# Reading a nanobody interface on a Suppressor of fused-like protein

The target is a Suppressor of fused-like domain-containing protein from Bacteroidota: MSFWDKVKKIMSSGAEESSPDKKDTEITAGGSTVYRYEDQSDDKDPKNLFPEVQCVYLDEIEEHLTKYIAEPDMVFHEIISELVHIDVHWIKPSANYPYHILVTSGMSDLAMHVPDEVENKESYERAELMVVLPADWKIGEEEFQDDNNYWPVYFLKRLARFPHEYKTWLGYGHTIPNGMEAEDIANTGFGCMLLLPPMLSFDEEFLELKTKDGNLINFYAMIPVYKEEMDYKLEEGTDALLDLFDEYGISELVDIDRPNVCKDR

The starting binder is a nanobody (VHH) of 117 residues: EVQLVESGGGLVQPGRSLTLSCAASGFIGGIYSSGWYRQAPGKQRELVAAIALKYTYYADSVKGRFTISRDNAKNSIYLQMNSLRPEDTALYYCAAASPDNPVDLYWGQGTQVTVSS

Folding the sequences together gives this model.
């Protein structure tokens, strides 16, 4: 059983692709729906700089992390927050998980705008993001002054805010390019984030948090990929890209030196 | 029955080397992840090194001196400890997790390492 086989199974039973009712939908040959966004300027309402709803599920998220992974060792707090207050919880390496795990809270404080066409759309309205970094990644207040160390946290916060800013949603299998040209991220060749179920060493029960007030929070692994890998996924589908990741031994753990498995495709 | 048995501890002089071994048995589905912890008198237990798949972790205090490795054929985990210092003196525990419950660790009884001139 390959590393990505569980992910392929989970995604085959879930709502990876939406079928928007609003025609002229750009569905790629790989079955992905392409959404295009324009307007960012109307977020200057002072109310958006100091969100009225904060930390709604913080305690439940911390309890969930503790149950299925470990108690977070530290939290990186935002000083100024737009739309939502995003904190990043740091779980340091352990014998269970010999890498860094960073998980957001606050993204799920607001429901995302899931299209009505999505089956069971309420189950996909709330999410948090996470990223897995190698043990030698430089993490800390001083280290984060260098964008080459900070970009994973930057993108966690940017993407956690993205669906609320653009009044849209994020789901498994979604790709979010770094700008229209999928620009290189920091000192890497990566140009896009791919969202998948977090499967590196986690129980499947971690994937969903049933909140006390009756909502469901999904956890997404944020996986940096190359522009060519995003293009391949849009053309051939997520499962096809994951088959290549299996062939090259690529996991959800960030590795800035890993091969671009689609460079000559 | 799951068991972890450490060996290889002892009394050594500073600057010398030891290899700790941990023999694992009874793990249905194999070992998902494993590591070595240590606990010095009066201190909290701390993670020294860990390995899962190809990924490794080392505490800052042991980087460059200790190496964790795994032999899947022997179901064993090793800690090579080089350039030992008095502050490495501790009771060393092997710990491992199975794939079906990766949150919980199984523990060995520990093996004593004493670094003294």
């Amino acid at each position: 059983m390959s590393f990505w086989d569980k992910v392929k199974k989970i995604m085959s039973s879930g709502a990876e692709e939406s079928s928007p009712d609003k025609k002229d939908t750009e569905i790629t040959a790989g079955g992905s729906t392409v959404y295009r966004y324009e307007d960012q300027s109307d977020d200057k309402d002072p109310k958006n700089l100091f969100p009225e709803v904060q930390c709604v599920y913080l305690d439940e998220i911390e309890e969930h992390l503790t149950k299925y992974i470990a108690e977070p060792d530290m939290v990186f707090h935002e000083i100024i927050s737009e739309l939502v207050h995003i904190d990043v919880h740091w779980i340091k390496p352990s014998a269970n998980y010999p890498y860094h795990i960073l998980v957001t809270s606050g993204m799920s404080d607001l429901a995302m705008h899931v299209p009505d066409e999505v089956e069971n759309k309420e189950s996909y309205e709330r999410a948090e993001l996470m990223v897995v970094l190698p043990a030698d990644w430089k993490i800390g207040e001083e280290e984060f002054q260098d964008d080459n160390n900070y970009w994973p946290v930057y993108f966690l916060k940017r993407l956690a805010r993205f669906p609320h800013e653009y009044k849209t949603w994020l789901g498994y299998g979604h790709t979010i390019p770094n700008g229209m040209e999928a620009e290189d991220i920091a000192n890497t060749g990566f140009g896009c984030m791919l969202l998948l179920p977090p499967m590196l060493s986690f129980d499947e029960e971690f994937l969903e948090l049933k909140t006390k007030d009756g909502n469901l929070i999904n956890f997404y692994a944020m996986i940096p990929v190359y522009k060519e890998e995003m293009d391949y996924k849009l053309e051939e589908g997520t499962d096809a890209l994951l088959d290549l990741f299996d062939e090259y031994g690529i996991s959800e753990l960030v590795d800035i030196d890993r091969p671009n498995v689609c460079k000559d495709r | 029955e799951v068991q972890l048995v450490e060996s290889g501890g002892g009394l050594v002089q500073p600057g010398r080397s030891l290899t700790l071994s941990c023999a694992a048995s009874g793990f249905i589905g194999g070992i998902y992840s494993s590591g070595w912890y240590r606990q010095a008198p009066g201190k909290q237990r701390e993670l020294v090194a860990a390995i899962a798949l190809k990924y490794t972790y080392y505490a800052d205090s042991v980087k460059g001196r200790f190496t964790i490795s795994r032999d899947n054929a022997k179901n064993s985990i090793y800690l090579q400890m080089n350039s030992l210092r008095p502050e490495d003196t501790a009771l060393y525990y092997c710990a491992a997790a199975s794939p079906d419950n990766p949150v919980d660790l199984y523990w060995g009884q520990g093996t004593q390492v004493t670094v003294s001139s």

The site centres on a target loop running from Pro93 to Tyr99, flanked by helical Tyr68 and by loop residues that include Ala135, Gly249, Ser251 and Leu253. The nanobody meets it with all three binding loops, or CDRs, and part of its framework. Numbering is sequential along each chain and follows no antibody scheme.

All structures and binding effects here are computed, not measured, and may be mistaken. Each mutant is made from the incumbent, the best design so far, and compared with it.

## CDR2 and CDR3 around the central loop

What does A50T+T56Y do in CDR2? It is predicted to weaken binding greatly, so the starting design stays. Binder Ala50 rests against target Ala95, while binder Thr56 only grazes target Pro98 and Ala135. Both replacements add bulk, and crowding against the central loop is a plausible cause. The mutant has no reliable modelled position on the target, however, and neither replacement can be blamed alone.

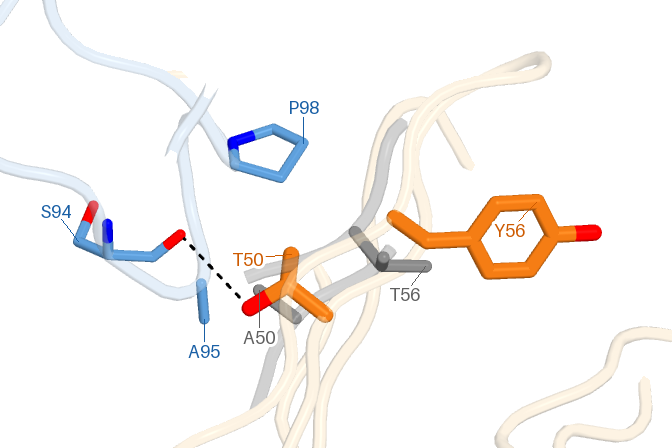
A50T+T56Y is shown near target Ser94, Ala95 and Pro98, with old side chains gray, new ones orange and target residues blue. The close-ups each come from a single predicted structure, whose polar contacts are dashed; the text follows the consensus of the predictions, so the two can differ.

How does L53M+Y57I, also in CDR2, compare? Predicted binding is much weaker, and the pair is dropped. Binder Leu53 has only a glancing contact with target Leu200, but binder Tyr57 lies against target Pro93, Pro98 and Ala135. Aromatic rings fit well against prolines, and isoleucine may be unable to cover that surface. This remains an inference, since the mutant cannot be placed with confidence.

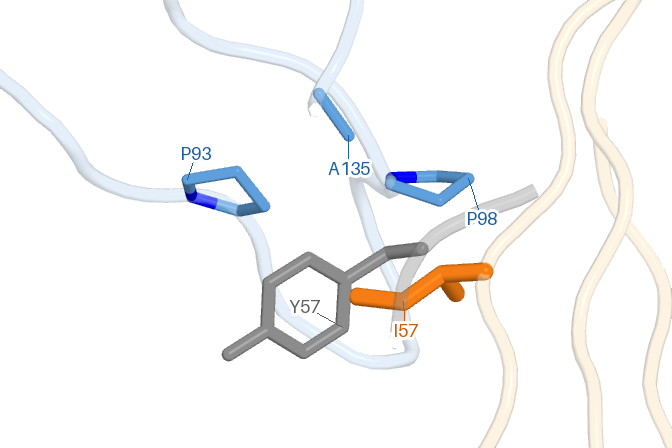
Y57I is shown with target Pro93, Pro98 and Ala135.

What follows from P102V in CDR3? This replacement is predicted to strengthen binding, and the mutant becomes the incumbent. Binder Pro102 makes a hydrogen bond from its backbone to target Asn96. Valine keeps that bond and also settles against target Asn96 and Tyr97. The added packing probably explains the gain, though releasing the backbone from proline's ring could contribute.

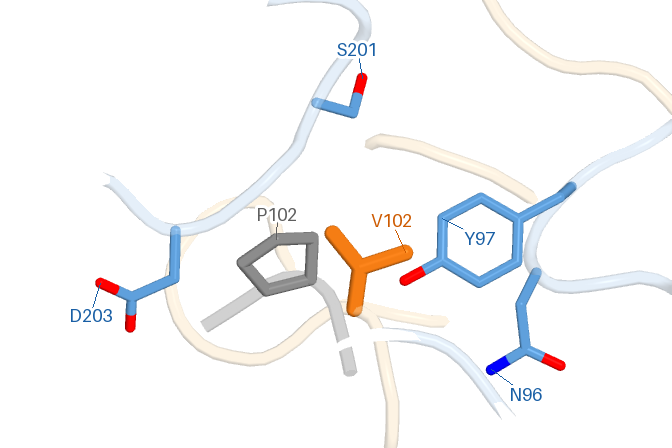
P102V appears beside target Asn96, Tyr97, Ser201 and Asp203.

## The CDR1 and CDR2 face

What happens when S33F+A50V changes CDR1 and CDR2 together? Binding is predicted to weaken sharply, and the incumbent stands. Binder Ser33 nestles against target Asn96 and hydrogen-bonds to the backbone of target Ala95 and Asn96. Binder Ala50 now just brushes target Ser94, Ala95 and Pro98. Phenylalanine lacks serine's hydroxyl, and both new side chains need more room. No dependable complex emerges, but lost bonds and crowding are reasonable suspects.

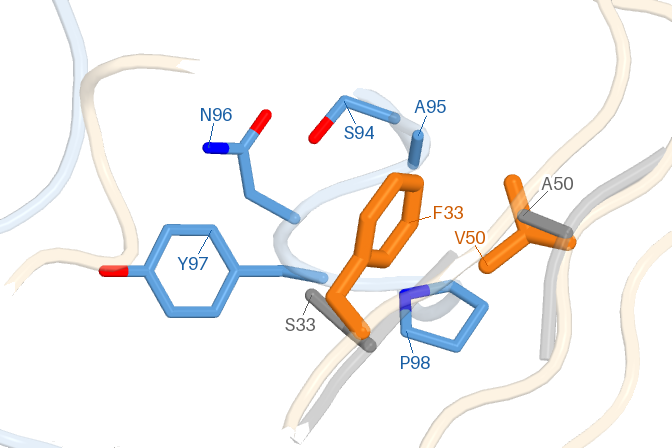
S33F+A50V is overlaid on the earlier design's pose, beside target Ser94 through Pro98.

How does A50M+Y55L fare in CDR2? The mutant is predicted to weaken binding greatly and is set aside. Binder Tyr55 presses against target Tyr99 and Leu253 and hydrogen-bonds to target Ser251. Leucine offers neither the ring nor the hydroxyl, while methionine puts a long chain where alanine sits close to the central loop. Either could be costly, and the new contacts are too uncertain to read.

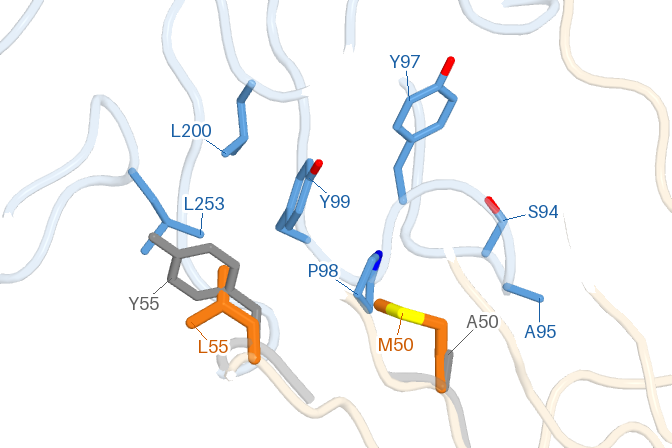
A50M+Y55L is laid onto the earlier design's pose, near target Ala95, Pro98, Tyr99 and Leu253.

What is the effect of Y32T+G35E in CDR1? A large weakening of binding is predicted, so neither replacement is kept. Binder Tyr32 hydrogen-bonds to target Tyr99, and binder Gly35 lies at the edge of contact with target Ala95. Threonine may be too short to make the bond, and glutamate may force a charge into a space with little room. The mutant gives no trustworthy arrangement to check either idea against.

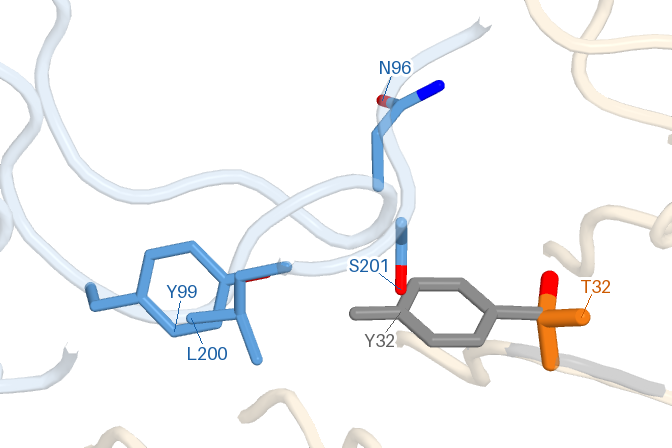
Y32T is overlaid on the earlier design's pose, with target Asn96, Tyr99, Leu200 and Ser201.

And what of I28T+S34A in the same loop? The pair is predicted to strengthen binding, and both replacements join Val102 in the incumbent. Binder position 28 has no lasting contact with the target before or after, and position 34 only skims target Ala95 in either form. The mutant even loses the bond from binder Tyr32 to target Tyr99 and the packing of binder Val102 against target Asn96. The contacts do not explain this gain.

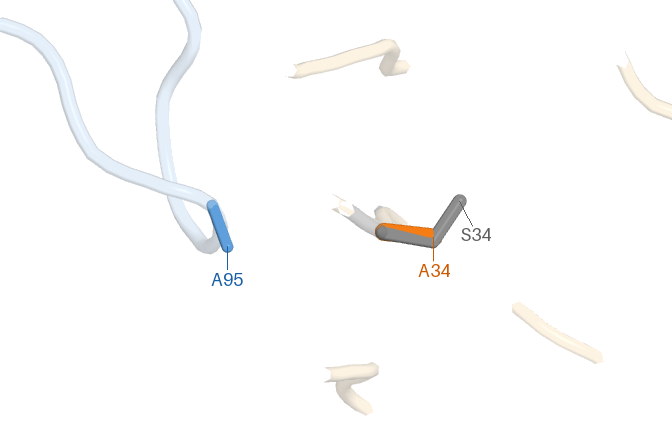
S34A is shown next to target Ala95.

Where does Y55Q+T56R leave CDR2? Modelled binding weakens greatly, and the incumbent is unchanged. Here binder Tyr55 touches target Tyr99, Leu200 and Leu253 while bonding to target Ser251. Binder Thr56 still hardly reaches target Pro98 and Ala135. Glutamine can form hydrogen bonds but is probably a poor substitute for a ring among these largely nonpolar neighbours. Arginine's size and charge may also matter, as the mutant's placement is unresolved.

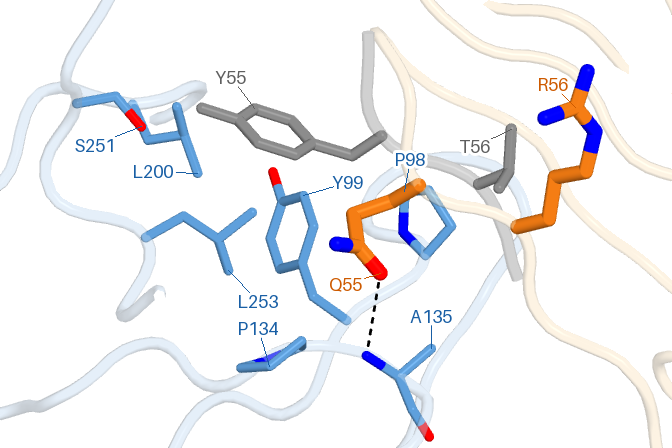
Y55Q+T56R appears among target Pro98, Tyr99, Ala135, Leu200, Ser251 and Leu253.

## CDR3 and the flanks of the site

What does V103T+L105Y do in CDR3? It is predicted to weaken binding severely and is discarded. Binder Val103 leans on Tyr68 and Ile69 of the target helix, with its backbone bonded to target Asn96. Binder Leu105 fits against target Ala95 and Asn96. Threonine has valine's shape but is more polar, and tyrosine may be too large for leucine's place. Without a credible complex, the two effects cannot be told apart.

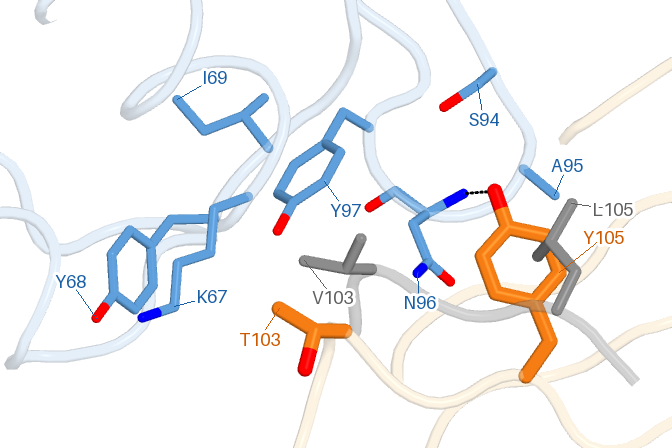
V103T+L105Y is shown with target Lys67 through Ile69 and Ser94 through Tyr97.

What does L53W+V103K do across CDR2 and CDR3? Binding is predicted to strengthen, and this mutant becomes the incumbent. Where binder Leu53 scarcely meets target Leu200, tryptophan lies against target Gly249 and Ser251. Binder Lys103 keeps the backbone bond to target Asn96, and its packing shifts from target Tyr68 and Ile69 to Lys67 and Tyr68. A broad ring can cover the exposed backbone of a glycine, and lysine's long hydrocarbon stem can lie along a tyrosine. Either replacement, or both, may supply the gain.

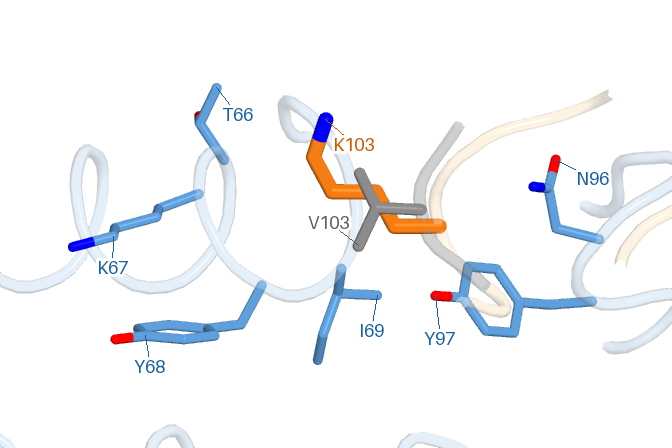
V103K appears beside target Thr66 through Ile69, Asn96 and Tyr97.

How does Y55R+L105Y, in the same two loops, compare? Predicted binding is far weaker, so the incumbent holds. Arginine puts a charge where binder Tyr55 meets target Tyr99, Leu253 and Ser251. Tyrosine again replaces binder Leu105 beside target Ala95 and Asn96. Both mutants carrying L105Y lack a convincing bound arrangement, which casts suspicion on it, but each has a second replacement that could be responsible.

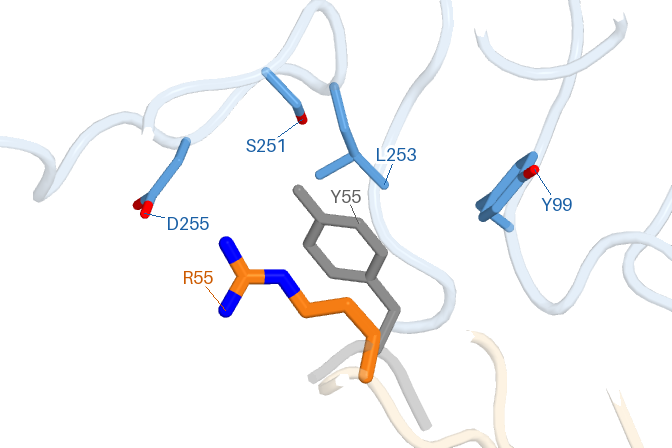
Y55R is laid onto the earlier design's pose, near target Tyr99, Ser251, Leu253 and Asp255.

## Along target Ser94 to Tyr99

What happens with Y55F alone, which removes only a hydroxyl from CDR2? It is predicted to weaken binding, and tyrosine stays. Binder Phe55 still contacts target Leu253 but loses the bond to target Ser251 and the packing with target Tyr99. Bonds from binder Tyr32 and Lys54 to the backbones of target Leu200 and Gly249, respectively, also disappear. The hydroxyl seems to help seat both its own ring and the surrounding interface.

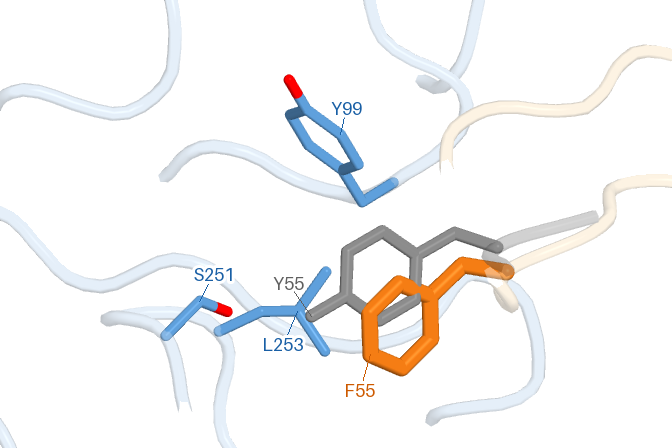
Y55F is shown with target Tyr99, Ser251 and Leu253.

What comes of A50S+V102P, which changes CDR2 and returns proline to CDR3? The prediction is weaker binding, and the pair is not carried forward. Compared with alanine's light contacts, binder Ser50 gains a hydrogen bond to the backbone of target Ser94 and firmer contact with target Ala95. Binder Pro102 keeps the backbone bond to target Asn96 but trades target Tyr97 for Phe202. The loss fits the earlier advantage of valine, although serine's own effect is unknown. An added hydrogen bond does not guarantee a better design.

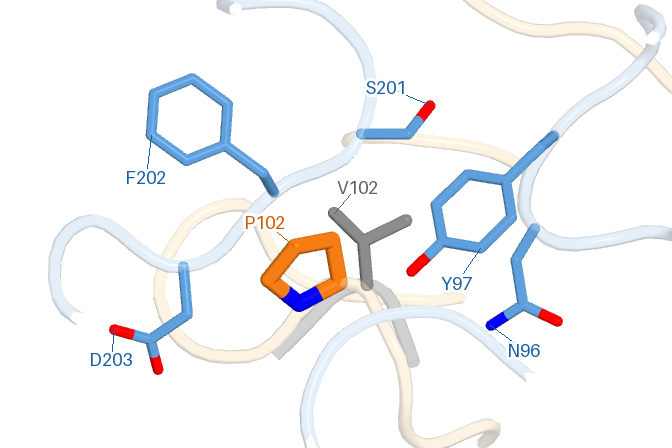
V102P appears near target Asn96, Tyr97, Ser201, Phe202 and Asp203.

How does Y55L fare by itself? It is predicted to weaken binding greatly, and the incumbent remains. Of tyrosine's target partners, binder Leu55 retains only Leu253. As with phenylalanine, binder Tyr32 and Lys54 lose their bonds to the target backbone, and now binder Tyr57 also loses its packing against target Pro98. The larger penalty suggests that the aromatic ring matters in addition to the hydroxyl.

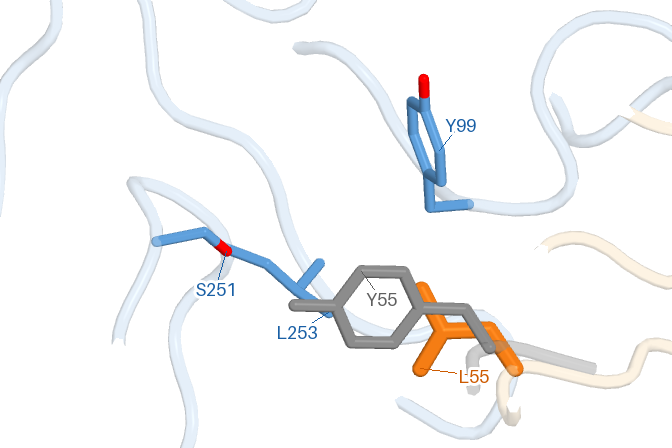
Y55L is shown beside target Tyr99, Ser251 and Leu253.

What is the effect of Y32N+L105I in CDR1 and CDR3? Binding is expected to weaken sharply, and neither replacement is kept. In this incumbent, binder Tyr32 hydrogen-bonds to target Tyr99 and the backbone of target Leu200, while binder Leu105 sits against target Ala95 and Asn96. Asparagine may lack the reach, and isoleucine's branch near the backbone may spoil the fit. Both ideas are tentative because the mutant cannot be reliably positioned.

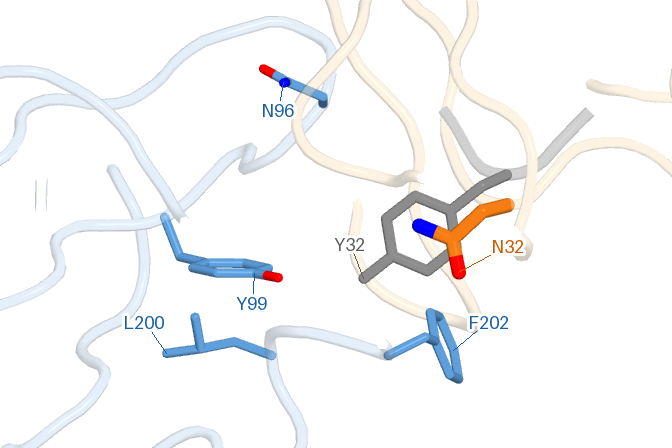
Y32N appears with target Asn96, Tyr99, Leu200 and Phe202.

## The whole interface

The best design carries I28T+S34A+L53W+P102V+V103K. It is predicted to bind far more strongly than the start, and its interface is modelled with confidence.

Its sequence is: EVQLVESGGGLVQPGRSLTLSCAASGFTGGIYSAGWYRQAPGKQRELVAAIAWKYTYYADSVKGRFTISRDNAKNSIYLQMNSLRPEDTALYYCAAASPDNVKDLYWGQGTQVTVSS

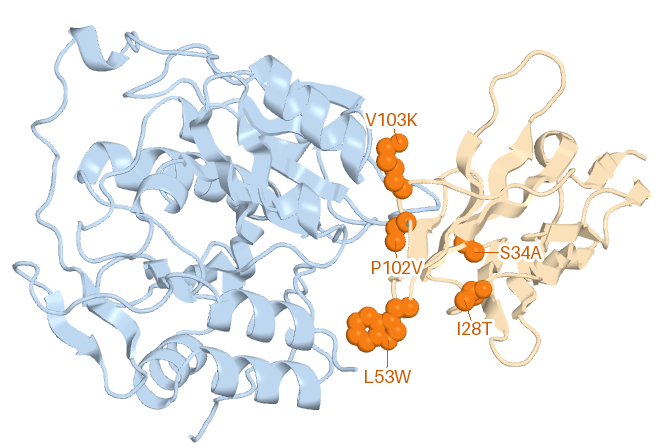
The whole final complex shows the target in pale blue and the binder in pale orange, with side chains that differ from the start as orange spheres.

The predictions favor a binder that closely surrounds the target's central loop. Binder Ser33 and framework Tyr37 bond to that loop's backbone, while Leu47, Ala52, Tyr57 and Leu105 supply packing. The backbone at binder positions 102 and 103 bonds to target Asn96. The clearest side-chain preferences come from single replacements: valine over proline at binder position 102, and tyrosine at 55, where a ring and a hydroxyl both appear useful.

On the flanks, the predictions favor binder Trp53 and Lys103 as a pair, with Tyr32 and Lys54 providing long polar side chains for hydrogen bonds. Binder Thr28 and Ala34 are also favored together, for reasons the contacts leave open.

The predictions argue most directly against replacing binder Tyr55. They also discourage added bulk at binder positions 33, 35, 50 and 56, shorter side chains at 32 and 57, and a different shape at 105, though these cautions rest on paired replacements whose separate effects are unknown.